# Mutating a nanobody against a molybdopterin synthase sulfur carrier subunit

The target was the molybdopterin synthase sulfur carrier subunit of an unclassified Candidatus Bathyarchaeota.

Target sequence: MGKVKVKFFSHLRYATGMKETDMEIDDGEMLIKLIERLIQKFGSNFEDRIKDKETGTLAPFLIMVGQEEISSVNGDLNHRLSNGDVVSLLDPVGGG

Starting nanobody, numbered sequentially along the chain: QVQLVETGGGLVQAGGSLRLSCAASGNIFSISLMGWFRQAPGKQRELVAAITRGDEMIYADSVKGRFTISRDNTKGSVYLQMNSLKPEDTAVYYCAAWEFYRPRGIKGYWGRGTQVTVSS

Predicted structure:
Amino acid sequence: MGKVKVKFFSHLRYATGMKETDMEIDDGEMLIKLIERLIQKFGSNFEDRIKDKETGTLAPFLIMVGQEEISSVNGDLNHRLSNGDVVSLLDPVGGG
Amino acid sequence: QVQLVETGGGLVQAGGSLRLSCAASGNIFSISLMGWFRQAPGKQRELVAAITRGDEMIYADSVKGRFTISRDNTKGSVYLQMNSLKPEDTAVYYCAAWEFYRPRGIKGYWGRGTQVTVSS
Repeated sequence: MGKVKVKFFSHLRYATGMKETDMEIDDGEMLIKLIERLIQKFGSNFEDRIKDKETGTLAPFLIMVGQEEISSVNGDLNHRLSNGDVVSLLDPVGGG
Repeated sequence: QVQLVETGGGLVQAGGSLRLSCAASGNIFSISLMGWFRQAPGKQRELVAAITRGDEMIYADSVKGRFTISRDNTKGSVYLQMNSLKPEDTAVYYCAAWEFYRPRGIKGYWGRGTQVTVSS
């Protein structure tokens, strides 16, 4: 059992109501499982920002795990997390 | 396609300042996130700062209060003002940009880097 710090940026701060949260994880838990836990914790406001309503798949955003960038759509969401990792979620900011 | 060119690196004494610039050229209207990463010898590349089109900013904890990222949408440029520099800030600094679009999601672009050396 480990713990990661998740940081939210842009519209994800508004969708979650916070800048960061700690999340418990299983050892070697995949990034996609962490995303599922975040959806369970924060509900539809968060889910609506990170999923494409038309396709049901993840919307485009960047994930920083420590020093590595991972695309939500092109990256390896089976990336395994370690205790103490910092995971930052960056959604695009539209104009307007 | 987008090309990124960094300028402003160099040698500076500890406590000094430098301003890095990154010019994006090409189809820049689809770029929504820009930022700076750095890599010191023998270390992994790490995020320094990023800025969204809406001017929301990320900073690594190690540079908060000392570095400022900014963006000039008129010029298609991103800047990093580095104050109170320390020898541990010595690294190659890379500009990065990401375009987001609906069918494919995300494409990232990287500059060639600019050396920053902070002497004690």

All structures and binding effects here are computed predictions that would need testing in the laboratory.

## Trial 1: Leu33 to Arg, Arg104 to Tyr

The binder's Leu33, in CDR1, grazed target Leu62, and its Arg104, in CDR3, grazed target Val73. Replacing both gave a far poorer predicted binder than the parent sequence, meaning the best design so far. No reliable bound structure emerged, and either mutation could have been responsible. Like all mutations that brought no predicted gain, these were dropped.

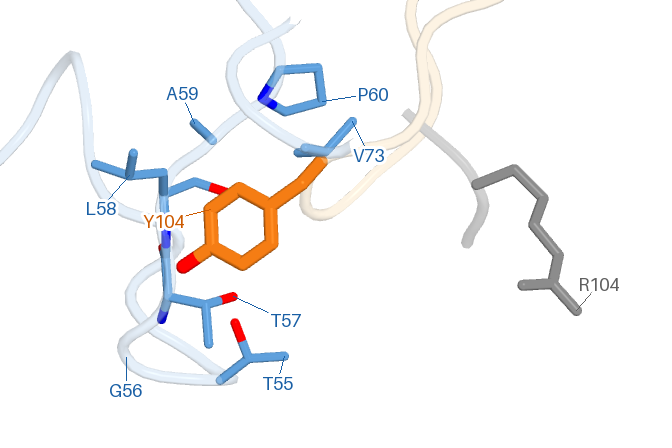
Arg104 to Tyr, overlaid on the parent pose near target Pro60 and Val73, with the old side chain gray, the new one orange and target residues blue. These views use one predicted model apiece and draw its polar contacts as dashes; a bond that most other predictions lack is treated as absent in the text.

## Trial 2: Ile58 to Asp

In CDR2, Ile58 rested against target Phe9 and Leu90. Changing it to Asp was predicted to be harmless, though no real help. The binder shifted, and Asp58 kept the Phe9 contact while forming a hydrogen bond to the target's Ser10 backbone and a salt bridge with its Arg13. Lost packing, including that of binder Phe100 on target Leu62, may have offset these gains.

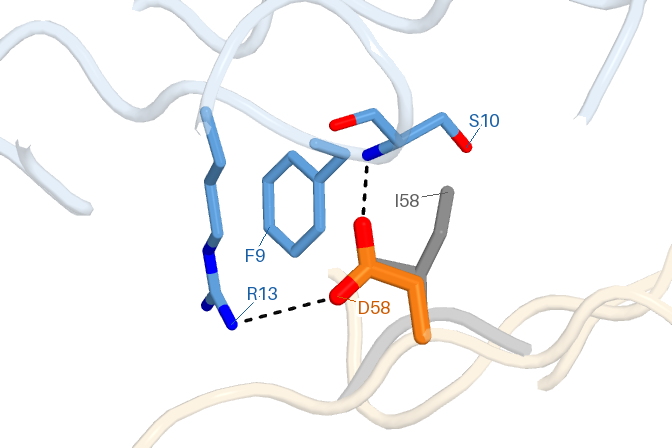
Ile58 to Asp beside target Phe9, Ser10 and Arg13, with the old binder overlaid on the new pose.

## Trial 3: Glu56 to His, Ile58 to Asp, Pro103 to Phe

Binder Glu56 hydrogen-bonded to target Ser10, Ile58 lay against target Phe9 and Leu90, and Pro103 had no consistent partner. The triple mutation was favored by the calculation and became the parent sequence.

In a shifted pose, His56 packed against target Ser10 and Tyr14, Asp58 again paired with Arg13, and the Phe103 backbone bonded to Asn74. Binder Asp61, Trp98 and Arg102 gained polar contacts with target Lys19, Glu69 and Asp52, respectively. Since Asp58 alone had been neutral, the gain probably required at least one of its companions.

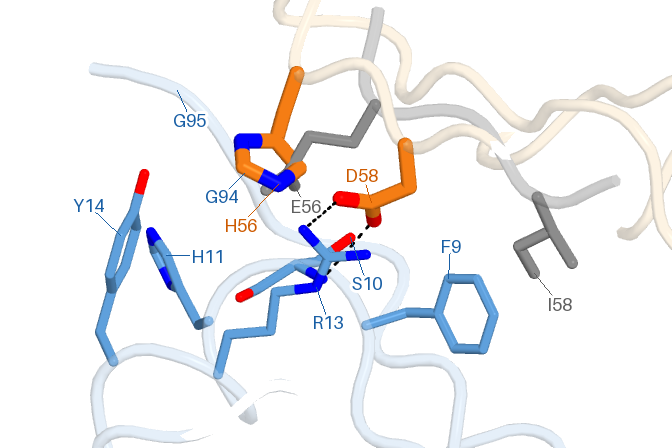
Glu56 to His and Ile58 to Asp near target Phe9, Ser10, Arg13 and Tyr14.

## Trial 4: Leu33 to Trp

In the new parent sequence, Leu33 sat against target Leu90. Trp was expected to reduce affinity sharply, and the complex could not be modelled with confidence. Although hydrophobic, the indole ring was probably too large for the space.

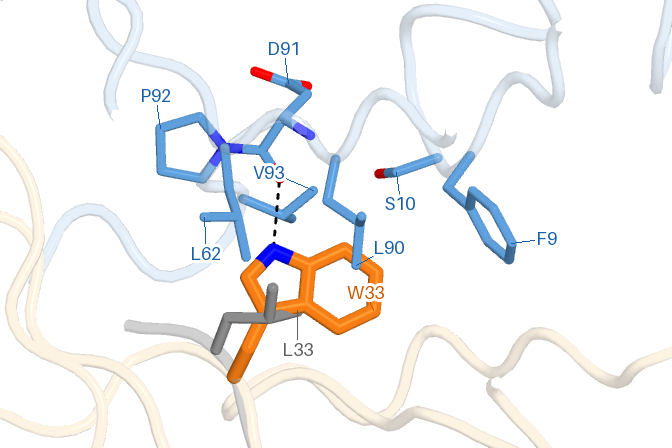
Leu33 to Trp among target Leu62, Leu90 and Pro92.

## Trial 5: Leu33 to Gln

The same binder leucine, touching target Leu90, was changed to Gln. The calculation strongly disfavored this and found no dependable pose. Gln reaches farther than Leu and ends in a polar amide, which may have fitted badly against a nonpolar neighbor.

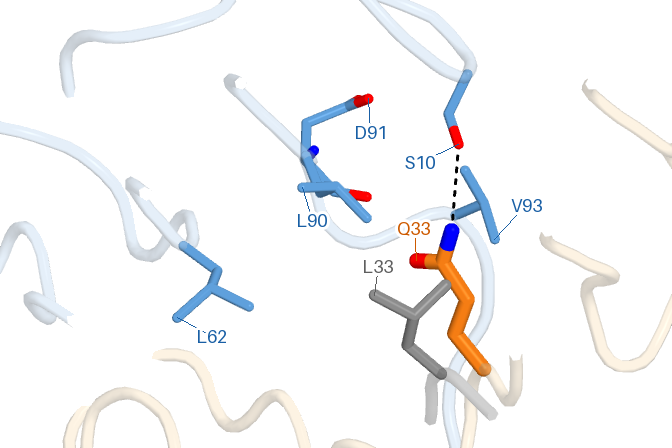
Leu33 to Gln near target Leu62, Leu90 and Val93.

## Trial 6: Arg102 to Asn

Arg102, in CDR3, formed salt bridges with target Asp52 and Glu54. The Asn variant was a much poorer predicted binder. The short, neutral side chain found no steady partner, and the backbone bonds from binder Phe103 and Ile106 also disappeared. This suggested that the charge pairing helped to position the loop.

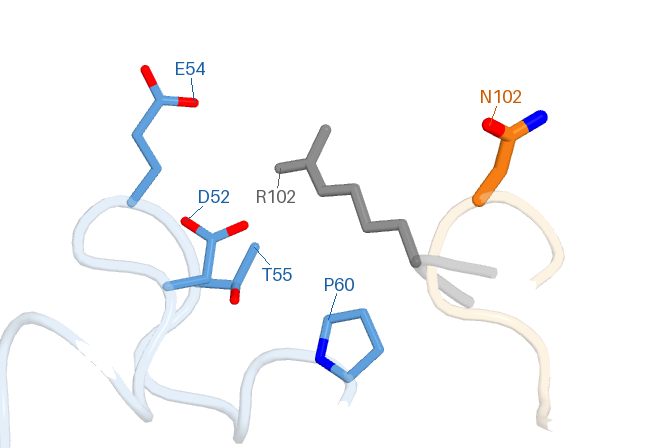
Arg102 to Asn opposite target Asp52 and Glu54.

## Trial 7: Thr52 to Leu, Asp58 to Gln, Trp98 to Leu

Binder Thr52 touched target Val93, Asp58 engaged target Phe9, Ser10 and Arg13, and Trp98 covered target Leu62 while bonding to Glu69. Mutating all three was expected to hurt severely, and no credible complex resulted. Gln cannot form a salt bridge and Leu lacks the indole's hydrogen-bond donor, but the blame could not be apportioned.

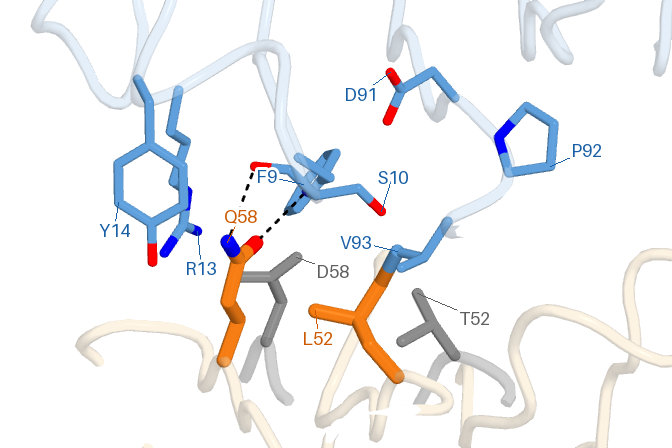
Asp58 to Gln and Thr52 to Leu near target Ser10, Arg13 and Val93.

## Trial 8: Ala50 to Ser, Asp58 to Asn

In CDR2, Ala50 lay at the edge of target Leu90, while Asp58 paired with target Arg13. The two mutations were predicted to be very harmful, leaving the binding mode unresolved. Asn keeps the shape of Asp without its charge, so the salt bridge may have mattered, although a new hydroxyl near Leu90 could also have been costly.

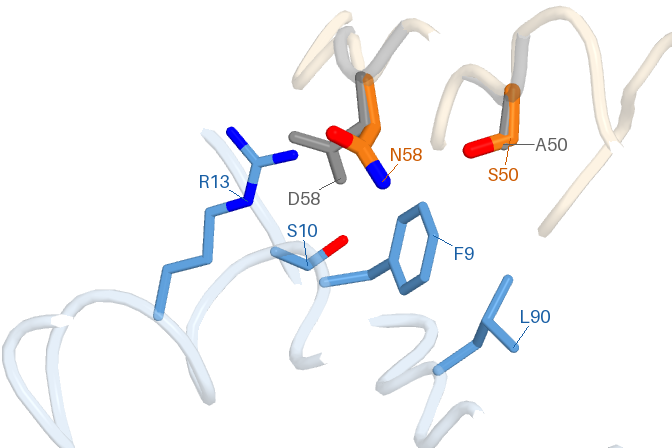
Asp58 to Asn and Ala50 to Ser, overlaid on the parent pose near target Arg13 and Leu90.

## Trial 9: Arg102 to Tyr, Arg104 to His

Binder Arg102 bridged target Asp52 and Glu54, whereas Arg104 only brushed target Val73 and Asn74. Exchanging both was heavily disfavored by the calculation. Tyr102 hydrogen-bonded to Asp52, and His104 took over the backbone bond to Asn74 from Phe103. A neutral hydroxyl seemed a weak substitute for the charge at 102, though His104 may have contributed.

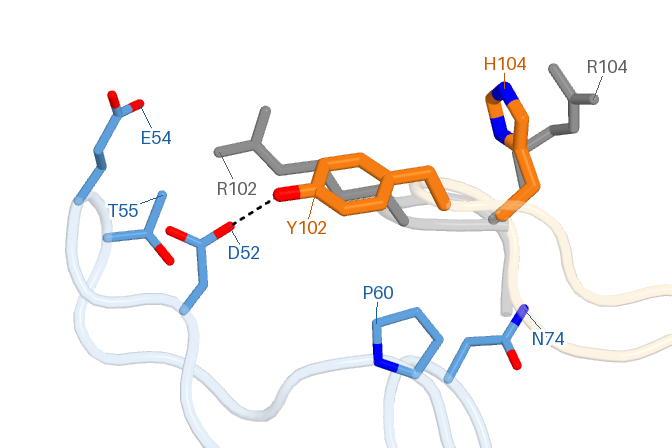
Arg102 to Tyr and Arg104 to His near target Asp52, Glu54 and Asn74.

## Trial 10: Ile106 to Val, Gly108 to Ser

In CDR3, Ile106 packed against target Phe61, Leu62 and Ser71, with a backbone bond to Ser71, and Gly108 scarcely reached target Glu69. These mutations were expected to enhance affinity, and both entered the parent sequence.

Val106 kept the Leu62 and Ser71 contacts, Ser108 hydrogen-bonded to Glu69, and binder Asp58 gained a bond to target Ser10. A small hydroxyl suits a nearby carboxylate, making Ser108 a plausible contributor, but neither mutation was tested alone.

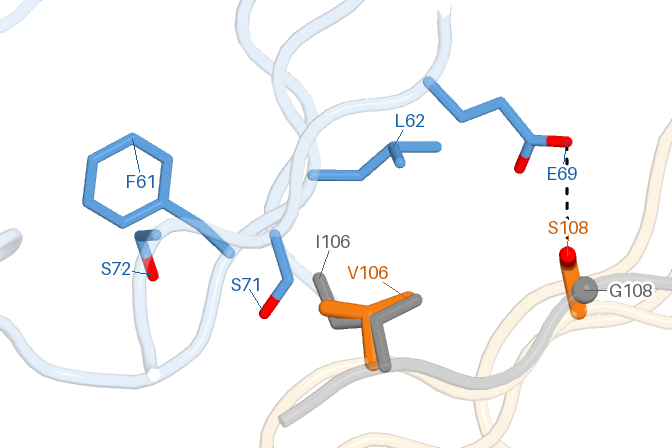
Ile106 to Val and Gly108 to Ser beside target Leu62, Glu69 and Ser71.

## Trial 11: Arg102 to Ser, Arg104 to Phe, Ser108 to Tyr

Binder Arg102 held target Asp52 and Glu54, Arg104 skirted target Val73 and Asn74, and Ser108 bonded to target Glu69. Replacing the three produced a far poorer predicted binder with no trustworthy pose. Loss of the salt bridges was a likely factor, perhaps compounded by two bulky rings.

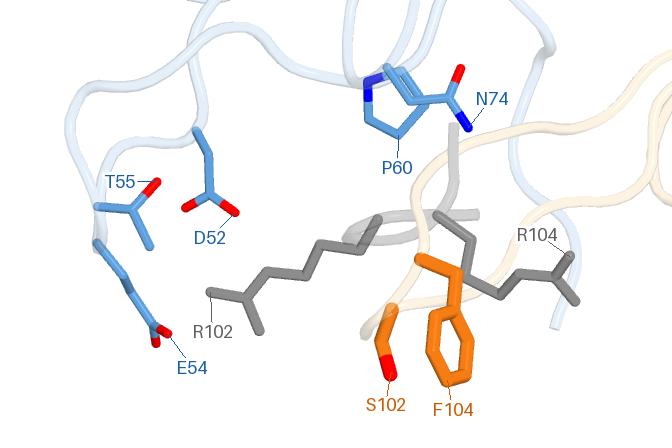
Arg102 to Ser and Arg104 to Phe near target Asp52, Glu54 and Asn74.

## Trial 12: His56 to Asp, Phe103 to Gly

Binder His56 lay against target Ser10, Tyr14 and Gly94, and the Phe103 backbone bonded to target Asn74. The pair of mutations was expected to reduce affinity greatly. Asp56 made only glancing contact with target Gly94 and Gly95, Gly103 had no stable partner, and binder Arg102 lost its salt bridges. Both the missing imidazole and a more flexible CDR3 could have been at fault.

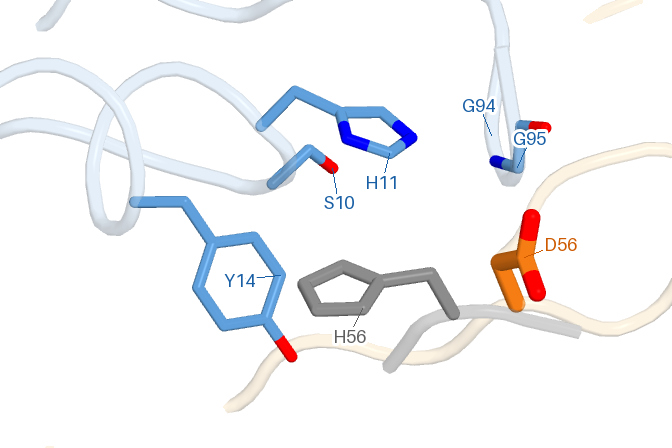
His56 to Asp near target Ser10, Tyr14 and Gly94.

## Trial 13: Gly54 to Asp

Gly54, in CDR2, lay loosely beside the target's C-terminal Gly94, Gly95 and Gly96. Asp was predicted to be helpful and was carried into the parent sequence. It hydrogen-bonded to the Gly94 backbone, although binder Asp58 lost its recently gained bond to target Ser10. A glycine tail exposes its backbone amides, which probably suited the short carboxylate.

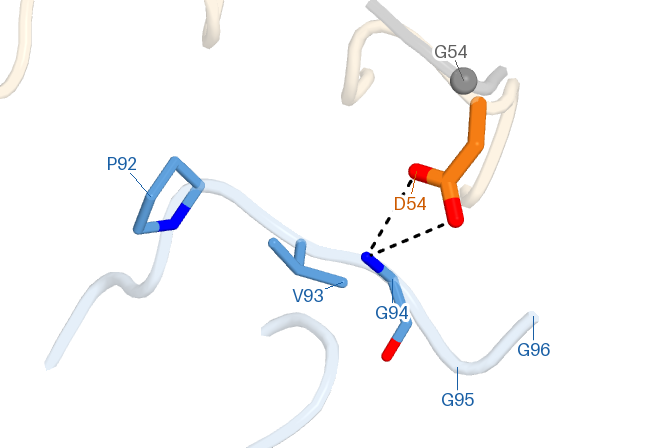
Gly54 to Asp alongside target Gly94, Gly95 and Gly96.

## Trial 14: Phe100 to Leu

The ring of Phe100, in CDR3, contacted target Pro60, Phe61, Leu62 and Pro92. Leu was expected to hurt considerably. It retained the other partners but missed Leu62, and the backbone bond to target Asn74 moved from binder Phe103 to Arg104. The smaller side chain apparently underfilled this hydrophobic patch.

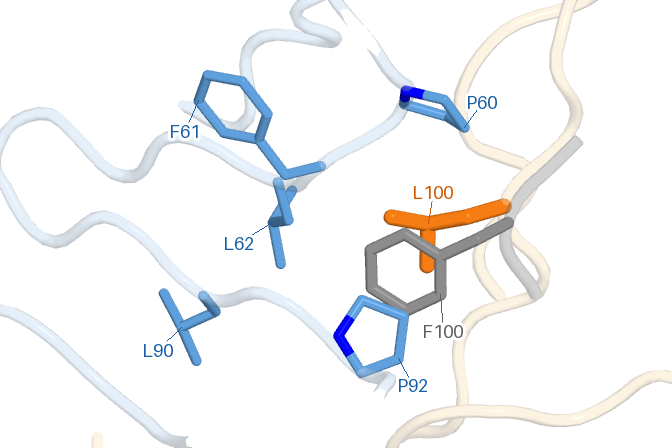
Phe100 to Leu among target Pro60, Phe61, Leu62 and Pro92.

## Trial 15: Asp54 to His, Phe100 to Trp

Binder Asp54 bonded to the target's Gly94 backbone, and Phe100 occupied the patch around target Phe61 and Leu62. The calculation strongly disfavored changing the two. His54 made no lasting contact, while Trp100 touched target Pro60, Pro92 and Val93 but lost Phe61 and Leu62. Binder Leu33 also left target Leu90. The larger ring may have displaced its neighbors, but its effect was not separated from that of His54.

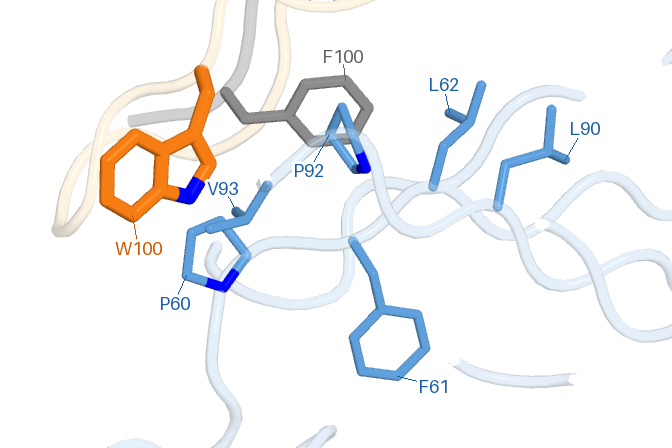
Phe100 to Trp near target Pro60, Phe61, Pro92 and Val93.

## Trial 16: Asp54 to Gln, Arg102 to Tyr, Phe103 to Ile

Binder Asp54 engaged target Gly94, Arg102 paired with target Asp52 and Glu54, and the Phe103 backbone bonded to target Asn74. This combination was predicted to be very harmful. Gln54 preserved the Gly94 bond, but Tyr102 lay against target Pro60 instead of the acids, and Ile103 ceded the Asn74 bond to Arg104. Given trial 6, the lost charge was the leading suspect.

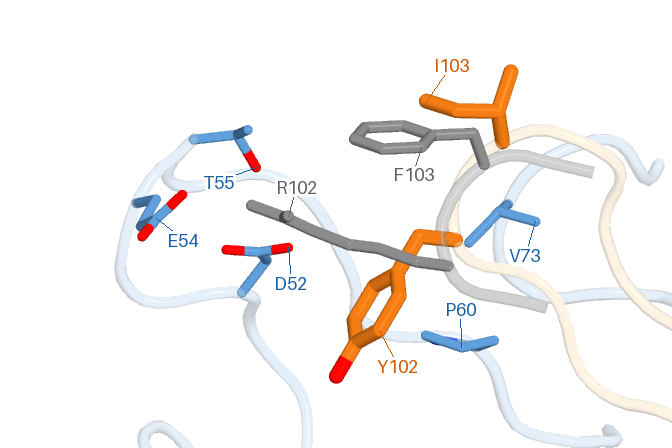
Arg102 to Tyr and Phe103 to Ile near target Asp52, Glu54, Pro60 and Val73.

## Trial 17: Phe100 to His, Gly105 to Thr

Binder Phe100 covered target Pro60, Phe61, Leu62 and Pro92, while Gly105 passed close to target Ser71 and Val73. The double mutant was a much poorer predicted binder and could not be placed reliably. A polar ring may have mismatched the hydrophobic patch, or branched Thr may have blocked a loop shape open to glycine.

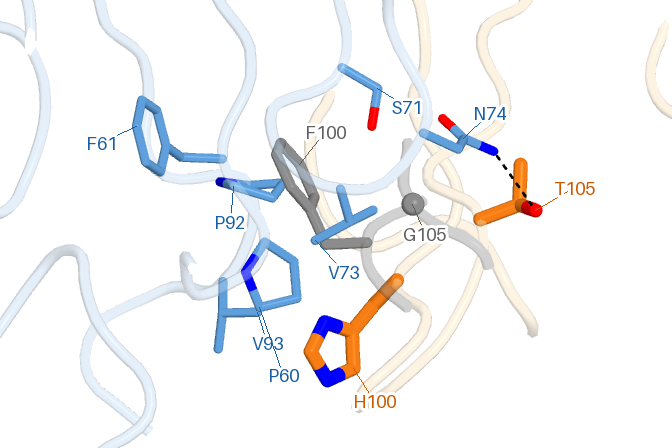
Phe100 to His and Gly105 to Thr near target Phe61, Val73 and Pro92.

## Trial 18: Leu33 to Asp, Tyr101 to Phe, Arg104 to Ser

Binder Leu33 rested on target Leu90, Tyr101 grazed target Pro60, and Arg104 grazed target Val73 and Asn74. Together the mutations were expected to reduce affinity. Each new residue kept the same partners, so the contacts did not explain the loss. A carboxylate against Leu90 was one possible cost.

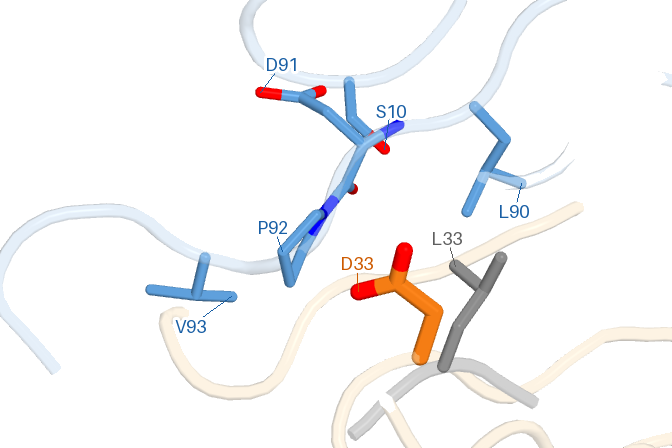
Leu33 to Asp beside target Leu90 and Pro92.

## Trial 19: Leu33 to Ala

Binder Leu33, still against target Leu90, was shortened to Ala. This was expected to hurt, though less drastically than Trp or Gln had in an earlier parent. The Leu90 contact vanished, as did those of binder Gln44 and Arg45 with target Gln67. The site seemed to tolerate a short side chain better than a long or bulky one.

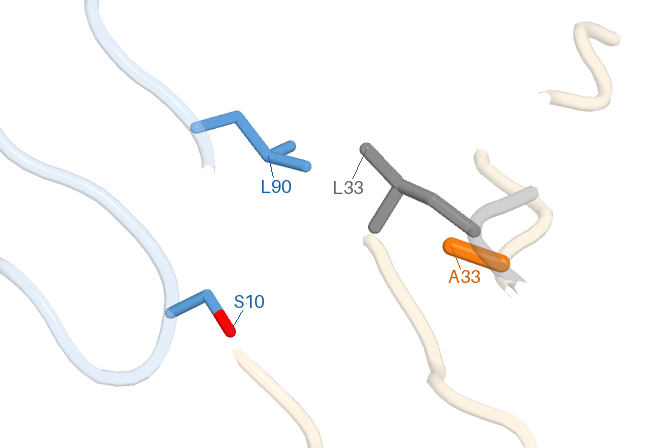
Leu33 to Ala near target Ser10 and Leu90.

## The resulting design

The best design came from trial 13. It carried Gly54 to Asp, Glu56 to His, Ile58 to Asp, Pro103 to Phe, Ile106 to Val and Gly108 to Ser. It was a far better predicted binder than the starting nanobody, with a confidently modelled interface.

Final sequence: QVQLVETGGGLVQAGGSLRLSCAASGNIFSISLMGWFRQAPGKQRELVAAITRDDHMDYADSVKGRFTISRDNTKGSVYLQMNSLKPEDTAVYYCAAWEFYRFRGVKSYWGRGTQVTVSS

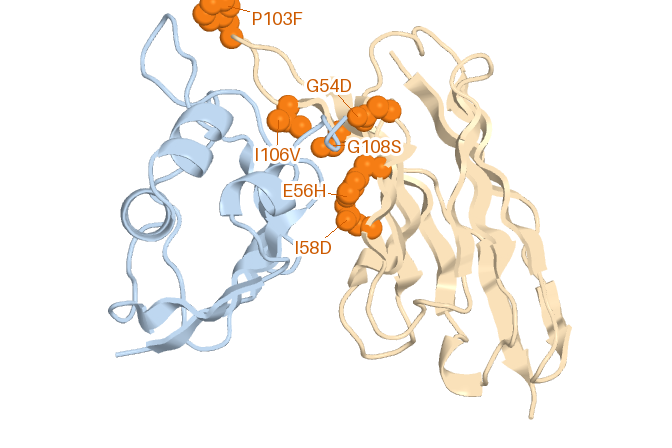
The final complex, with the target pale blue, the binder pale orange and the side chains that differ from the start as orange spheres.

## What the predictions favored

The predictions favored closely fitted hydrophobic side chains on the target's nonpolar surface: binder Leu33 against Leu90, and Phe100 against Pro60, Phe61, Leu62 and Pro92. Every variant that changed either position fared worse. Binder Trp98 and Val106 added packing on target Leu62.

Around this patch, the predictions favored complementary polar groups. Binder Arg102 needed its positive charge opposite target Asp52 and Glu54, judging by all its replacements, and Asp54 offered a short acceptor for the target's Gly94 backbone. Support for Asp58 opposite target Arg13, His56 against Tyr14, Ser108 beside Glu69 and Phe103 near Asn74 came only from combinations. The binder's framework extended the interface, with Leu47 on target Phe9, Asp61 paired with Lys19 and Trp110 bonded to Glu69.

The calculations argued chiefly against resizing or adding polarity at binder positions 33 and 100, removing the charge at 102 and, less certainly, placing a neutral amide at 58.